The starting design was an 85-residue minibinder with three helices, set against a DUF222 domain-containing protein from Leucobacter.

Target sequence: MSSKTSQAMGSARSARRVFDAQSPYVLALGVLMSRLETTEQKLRVLEAERAVILSEAYQLAVAEGDGLGTDTPSGKNGELAYRAVRAEVATVLGVGERAVDRQLSQAELLHRAYPMVSQTLADAHISYRHAEVILDAGNVIGSGDDASTVARRIGYEQAVLLSP

Starting binder: MRDLDRLFLDFFSRARFSEEELEEIFEAIFKANYRIADEEFREAMRMAKNDEEREAAFMRFRRRMERFLEWLEEVMRRLMRRRRR

Co-folded model of the target and the binder:
Amino acid sequence: MSSKTSQAMGSARSARRVFDAQSPYVLALGVLMSRLETTEQKLRVLEAERAVILSEAYQLAVAEGDGLGTDTPSGKNGELAYRAVRAEVATVLGVGERAVDRQLSQAELLHRAYPMVSQTLADAHISYRHAEVILDAGNVIGSGDDASTVARRIGYEQAVLLSP
Amino acid sequence: MRDLDRLFLDFFSRARFSEEELEEIFEAIFKANYRIADEEFREAMRMAKNDEEREAAFMRFRRRMERFLEWLEEVMRRLMRRRRR
Repeated sequence: MSSKTSQAMGSARSARRVFDAQSPYVLALGVLMSRLETTEQKLRVLEAERAVILSEAYQLAVAEGDGLGTDTPSGKNGELAYRAVRAEVATVLGVGERAVDRQLSQAELLHRAYPMVSQTLADAHISYRHAEVILDAGNVIGSGDDASTVARRIGYEQAVLLSP
Repeated sequence: MRDLDRLFLDFFSRARFSEEELEEIFEAIFKANYRIADEEFREAMRMAKNDEEREAAFMRFRRRMERFLEWLEEVMRRLMRRRRR
């Protein structure tokens, strides 16, 4: 570092910062925060897309089943298909099969039983962790498709997504 | 947030949930909000470097829960009024 460079930088910066409420530092910080916000939104959208893909993968296993399990890959062929899906997902994501079990179950539940949460995540208004918490707390209501349970879940979704 | 509160109240008025169903729904609402606030608080405490940052984390948690509880109380009060009519 030459003394000329250090002196020139110090002098210009001092003069500007003392008299300018819009200092180079403040402006640069604003730009970085805008970039960070945009990046965070993209991450949330990608989390929603991953959940869609996982839900579709789960449905492939359900389609191989005997149809006797409610929204599950029942029967010998359904169980074999599920294990194959789980193994392939584990390889792609680089995680253990127990984590894949959880992610597949959450993705299926999110898209079948919690469409408002799913849309809110896709719109980047909440994080995937926030969506997970909402789903877990909703367990007391249940995941069934009967009219009464669906109505209670809709009421829950509206309230929890609107609360401060 | 008035318009959003109104949509919520309209839905719950039309749905005519039993008292047991309302308790179930509001329990879930509280659990979700508490867990989100608690996770935020725990992460802030883990990252805190001094007592000032720890106090700030606690004050943010307390303020968030106070806002939520105030909102919940108001919504419940308005809903109970609508159900009597």

Every structure and binding outcome here was predicted by computation, and none was measured.

The binder's first helix and the following loop laid Leu4, Phe8, Phe11, Phe12 and Phe17 along a helical stretch of the target, from Ala151 to Leu162. Its second helix put Ile25, Ala28 and Ile29 against target Tyr156, with salt bridges on either side: binder Glu21 and Glu24 to target Arg152, and binder Arg35 and Glu39 to target Asp136 and Arg129, respectively. From its third helix, Phe68 and Trp71 reached the target's loop at Ser163.

Each round changed the template, meaning the best binder so far.

## Round 1: F12Y and F68V

Together, F12Y and F68V were predicted to weaken binding greatly. Binder Phe12 had rested on target Gly155, and Phe68 on target Ser163. The variant could not be placed reliably, so its contacts were unknown. An added hydroxyl may have suited the close approach to glycine poorly, or valine may have been too short to replace a ring.

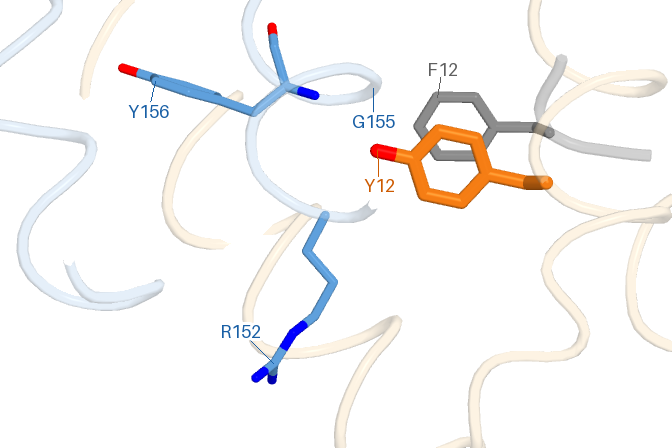
F12Y near target Arg152, Gly155 and Tyr156, with the old side chain gray, the new one orange and target residues blue. Throughout, dashed lines are the polar contacts of just the one model drawn; a bond that most other predictions lack is treated as absent in the text.

## Round 2: F8L and F17W

F8L with F17W gave a large predicted loss. Binder Leu8 kept target Ala159 and added Gln158, while Trp17 met target Ala151 and Arg152 as phenylalanine had. Target Ile141 switched partners from binder Glu24 to Ile25. These modest shifts did not explain the loss.

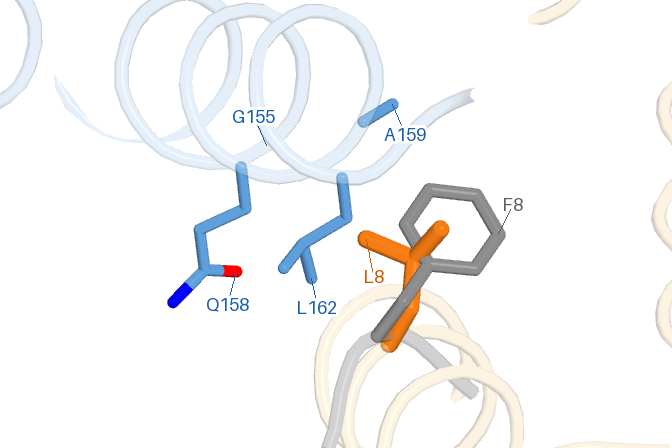
F8L beside target Gly155, Gln158, Ala159 and Leu162.

## Round 3: L4K

The single change L4K was predicted to strengthen binding, and it entered the template. Lysine lay against target Leu162 just as leucine had, and binder Lys31 gained a contact with target Ala137. Plausibly, lysine's carbon chain preserved the packing while its charged tip suited the surrounding water.

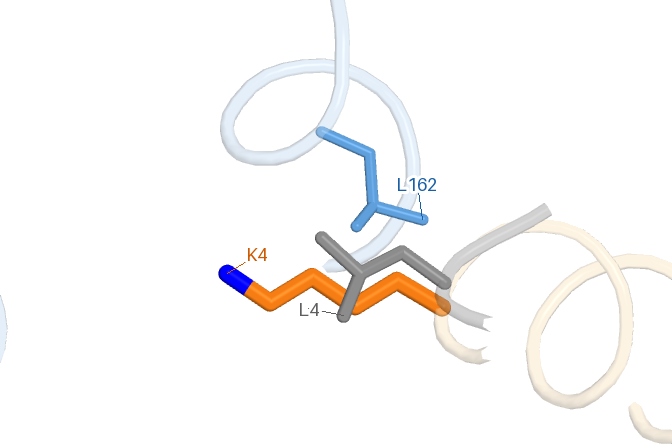
L4K beside target Leu162.

## Round 4: F8K and N33D

With F8K and N33D, the modelled interaction got much weaker. Binder Phe8 had covered target Ala159 and Leu162, and Asn33 had formed a hydrogen bond to target Ser163. No dependable arrangement emerged for the variant. Both changes brought charge to uncharged partners, and either may have been costly to bury.

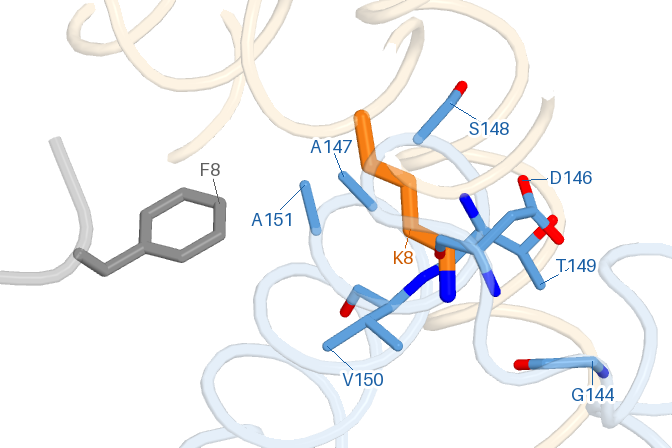
F8K, overlaid on the template's pose, with target Gly144 and Asp146 through Ala151.

## Round 5: F11M and A32S

The variant carrying F11M and A32S was expected to be a far weaker binder. In the template, Phe11 lay on target Ile154 and Gly155, while Ala32 grazed a largely nonpolar target patch including Ile134, Tyr156 and Val160. Serine's hydroxyl may have been unwelcome there, but the variant's placement was too uncertain to tell.

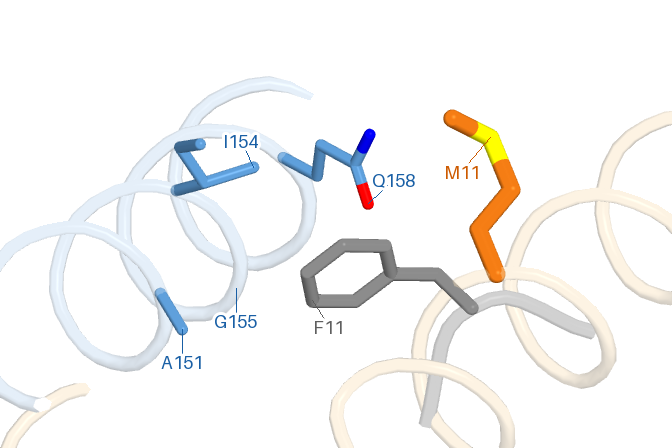
F11M, overlaid on the template's pose, near target Ala151, Ile154, Gly155 and Gln158.

## Round 6: F8V and E39R

Pairing F8V with E39R brought a steep predicted loss. Binder Val8 still reached target Ala159 and Leu162. At binder position 39, however, the salt bridge to target Arg129 gave way to two neighbouring positive charges, and binder Arg35 lost its bridge to target Asp136. Repulsion was a likely contributor, though the smaller side chain at position 8 could also have mattered.

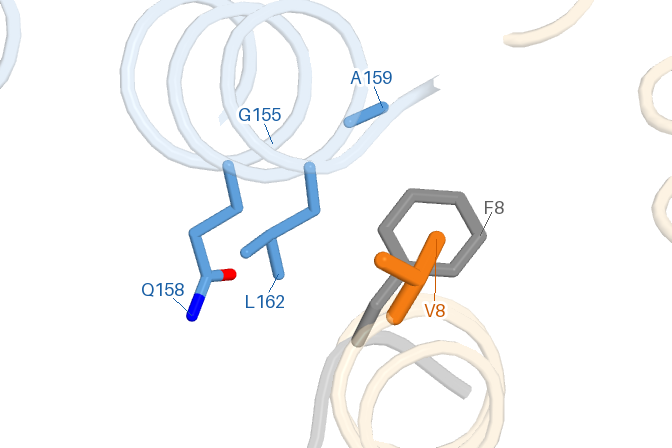
F8V beside target Gly155, Gln158, Ala159 and Leu162.

## Round 7: I25E and W71H

I25E and W71H were predicted to weaken binding sharply. Binder Ile25 had pressed against target Arg152 and Tyr156, and Trp71 had spanned target Ala159, Leu162, Ser163 and Pro164. The new contacts could not be trusted, but trading two hydrophobic side chains for more polar ones probably removed useful packing.

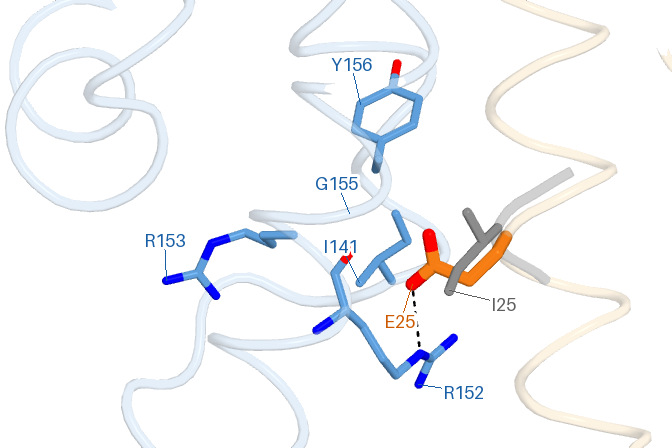
I25E among target Ile141, Arg152, Arg153, Gly155 and Tyr156.

## Round 8: E21M

On its own, E21M made the modelled interaction weaker. Binder Glu21 had both leaned on target Arg152 and formed a salt bridge with it. Methionine kept the contact without the charge, which suggested that packing alone did not replace an acid near this arginine.

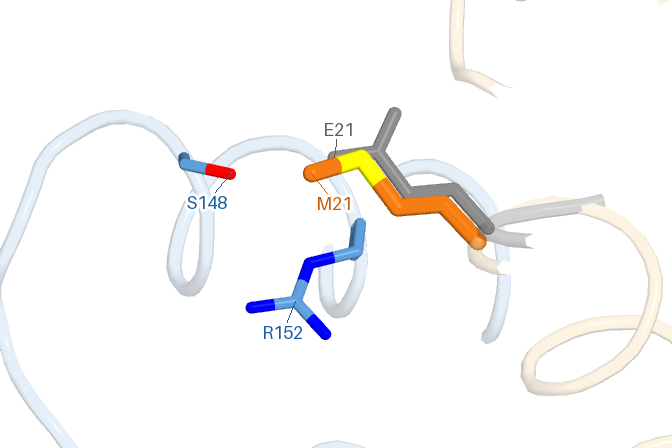
E21M beside target Ser148 and Arg152.

## Round 9: E21L

At the same position, E21L produced a large predicted loss. Leucine could not pair its side chain electrostatically with target Arg152, and its branched shape may have fitted less easily than flexible methionine. Without a reliable model of the complex, that remained a guess.

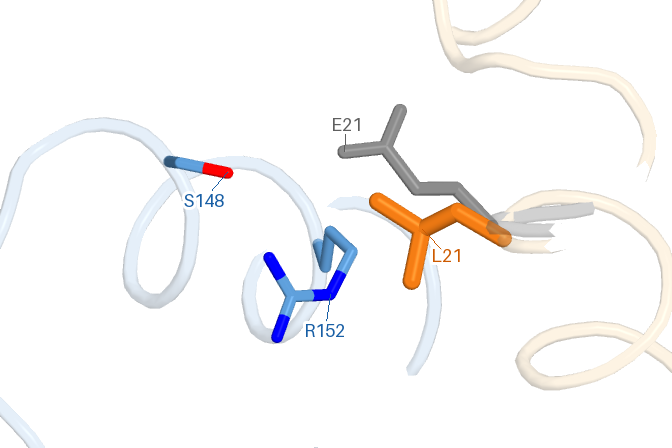
E21L, overlaid on the template's pose, with target Ser148 and Arg152.

## Round 10: F8L and I29Y

Combining F8L and I29Y was expected to give a much weaker binder. The template's Phe8 and Ile29 both touched target Ala159, with Ile29 also against target Tyr156. The variant found no convincing placement. A bulky tyrosine may have crowded the meeting of the helices, although F8L had also been part of an earlier predicted loss.

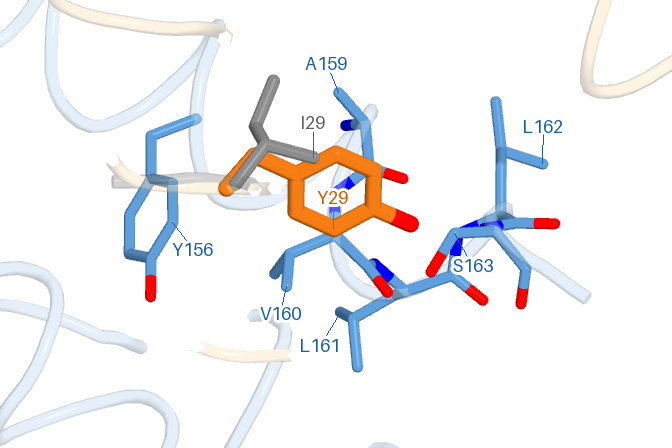
I29Y, overlaid on the template's pose, near target Tyr156 and Ala159 through Ser163.

## Round 11: F11W and E21R

After F11W and E21R, the modelled interaction was far weaker. Binder Trp11 retained target Ile154 and Gly155 and added Gln158. Binder Arg21 put a positive charge beside target Arg152, where a salt bridge had been, and binder Glu24 lost touch with target Ile141. Charge reversal seemed the likelier cause, since removing this acid alone had already hurt twice.

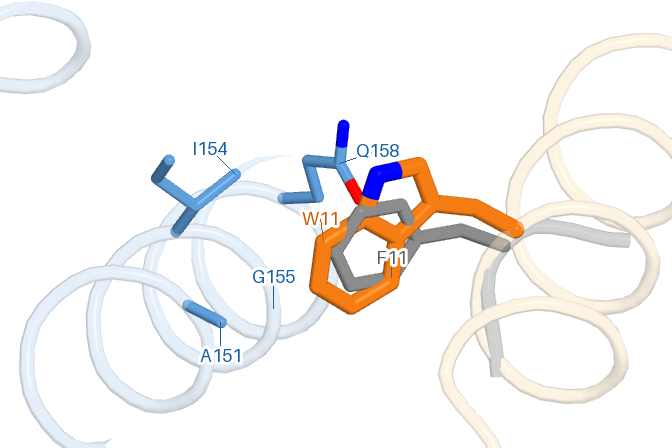
F11W beside target Ala151, Ile154, Gly155 and Gln158.

## Round 12: N33Q and R67I

N33Q and R67I yielded a predicted gain, and both joined L4K in the template. Binder Gln33 kept the hydrogen bond to target Ser163 and added one to the backbone of Val160, presumably thanks to its extra carbon. Binder Ile67 settled against target Pro164, which arginine had only brushed, and binder Ala32 now packed against target Ile134. Either change, or both, could have supplied the benefit.

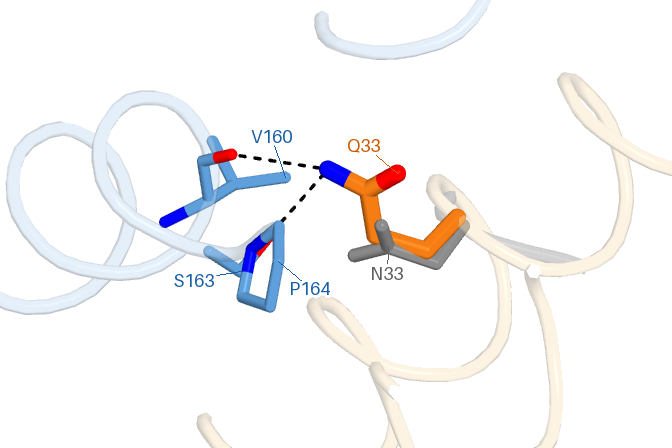
N33Q beside target Val160, Ser163 and Pro164.

## Round 13: E39Q and E40Q

The neighbouring changes E39Q and E40Q were predicted to weaken binding. Binder position 39 lost its salt bridge to target Arg129, and position 40 lost its faint contact with target His130. Elsewhere, binder Glu21 lost its salt bridge, and Ala32 and Trp71 lost some packing. The result fitted a preference for negative charge near target Arg129, without isolating it.

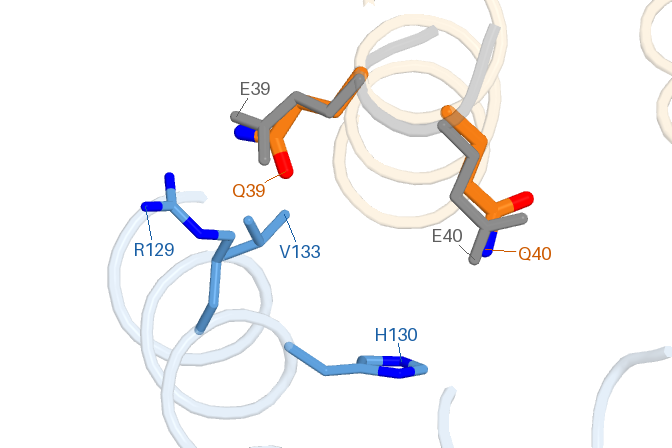
E39Q and E40Q near target Arg129, His130 and Val133.

## Round 14: F11D and I29V

With F11D and I29V, the design was expected to be a stronger binder, and it became the template. Binder Asp11 gave up phenylalanine's contacts with target Ile154 and Gly155, while the smaller Val29 kept target Tyr156, Ala159 and Val160.

Binder Phe8, Phe17 and Phe26 gained contacts with target Gln158, Gly155 and Ala159, respectively, although binder Glu21 lost its salt bridge and Glu24 and Trp71 shed some packing. Less bulk may have let the surrounding rings settle onto the target helix, but neither change was tested alone.

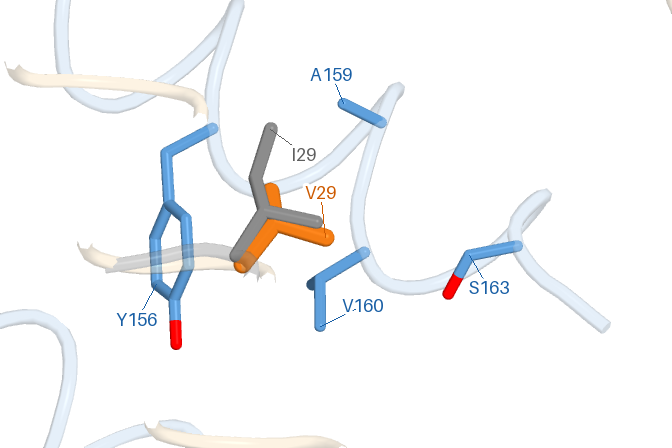
I29V beside target Tyr156, Ala159, Val160 and Ser163.

## Round 15: R35V and E39D

R35V and E39D left predicted binding about the same, so the template stayed. Binder Asp39 preserved the salt bridge to target Arg129. Binder Val35 still touched target Val133, but lacked both arginine's attraction to target Asp136 and its repulsion from Arg129, effects that may have cancelled.

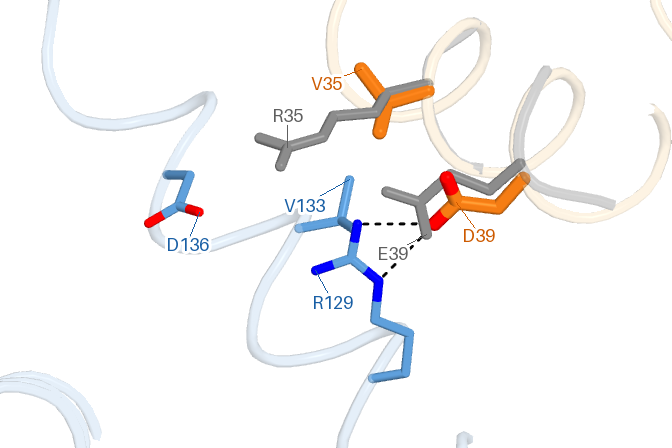
R35V and E39D near target Arg129, Val133 and Asp136.

## The resulting design

The best design came from round 14 and carried L4K, F11D, I29V, N33Q and R67I. It was predicted to bind far more strongly than the start, with a confidently modelled interface.

Final binder: MRDKDRLFLDDFSRARFSEEELEEIFEAVFKAQYRIADEEFREAMRMAKNDEEREAAFMRFRRRMEIFLEWLEEVMRRLMRRRRR

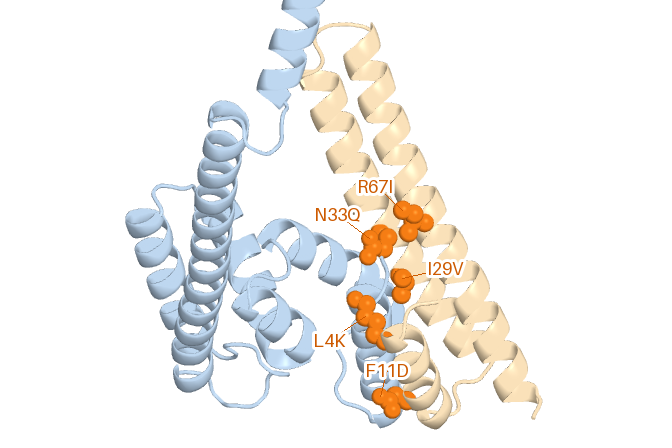
The final complex, with the target pale blue, the binder pale orange and side chains that differ from the start as orange spheres.

The predictions favored a hydrophobic face along the target helix from Ala151 to Leu162: aromatic rings at binder positions 8, 12, 17, 26 and 71, with aliphatic side chains at 25 and 29 and a small one nearby at 32. They also favored lysine at binder position 4, and the pairing of a hydrogen-bonding glutamine at 33 with isoleucine at 67. On the flanks, they preferred an acid at 21 near target Arg152, even though that salt bridge did not persist, and apparently at 39 near target Arg129. Binder position 11 needed no ring, at least alongside Val29.

They argued against neutral or positive replacements for those acids, more polar side chains in the hydrophobic core, a smaller residue at 8 and extra bulk at 29. Of those cautions, only the one at position 21 rested on single changes; the others were inferred from pairs.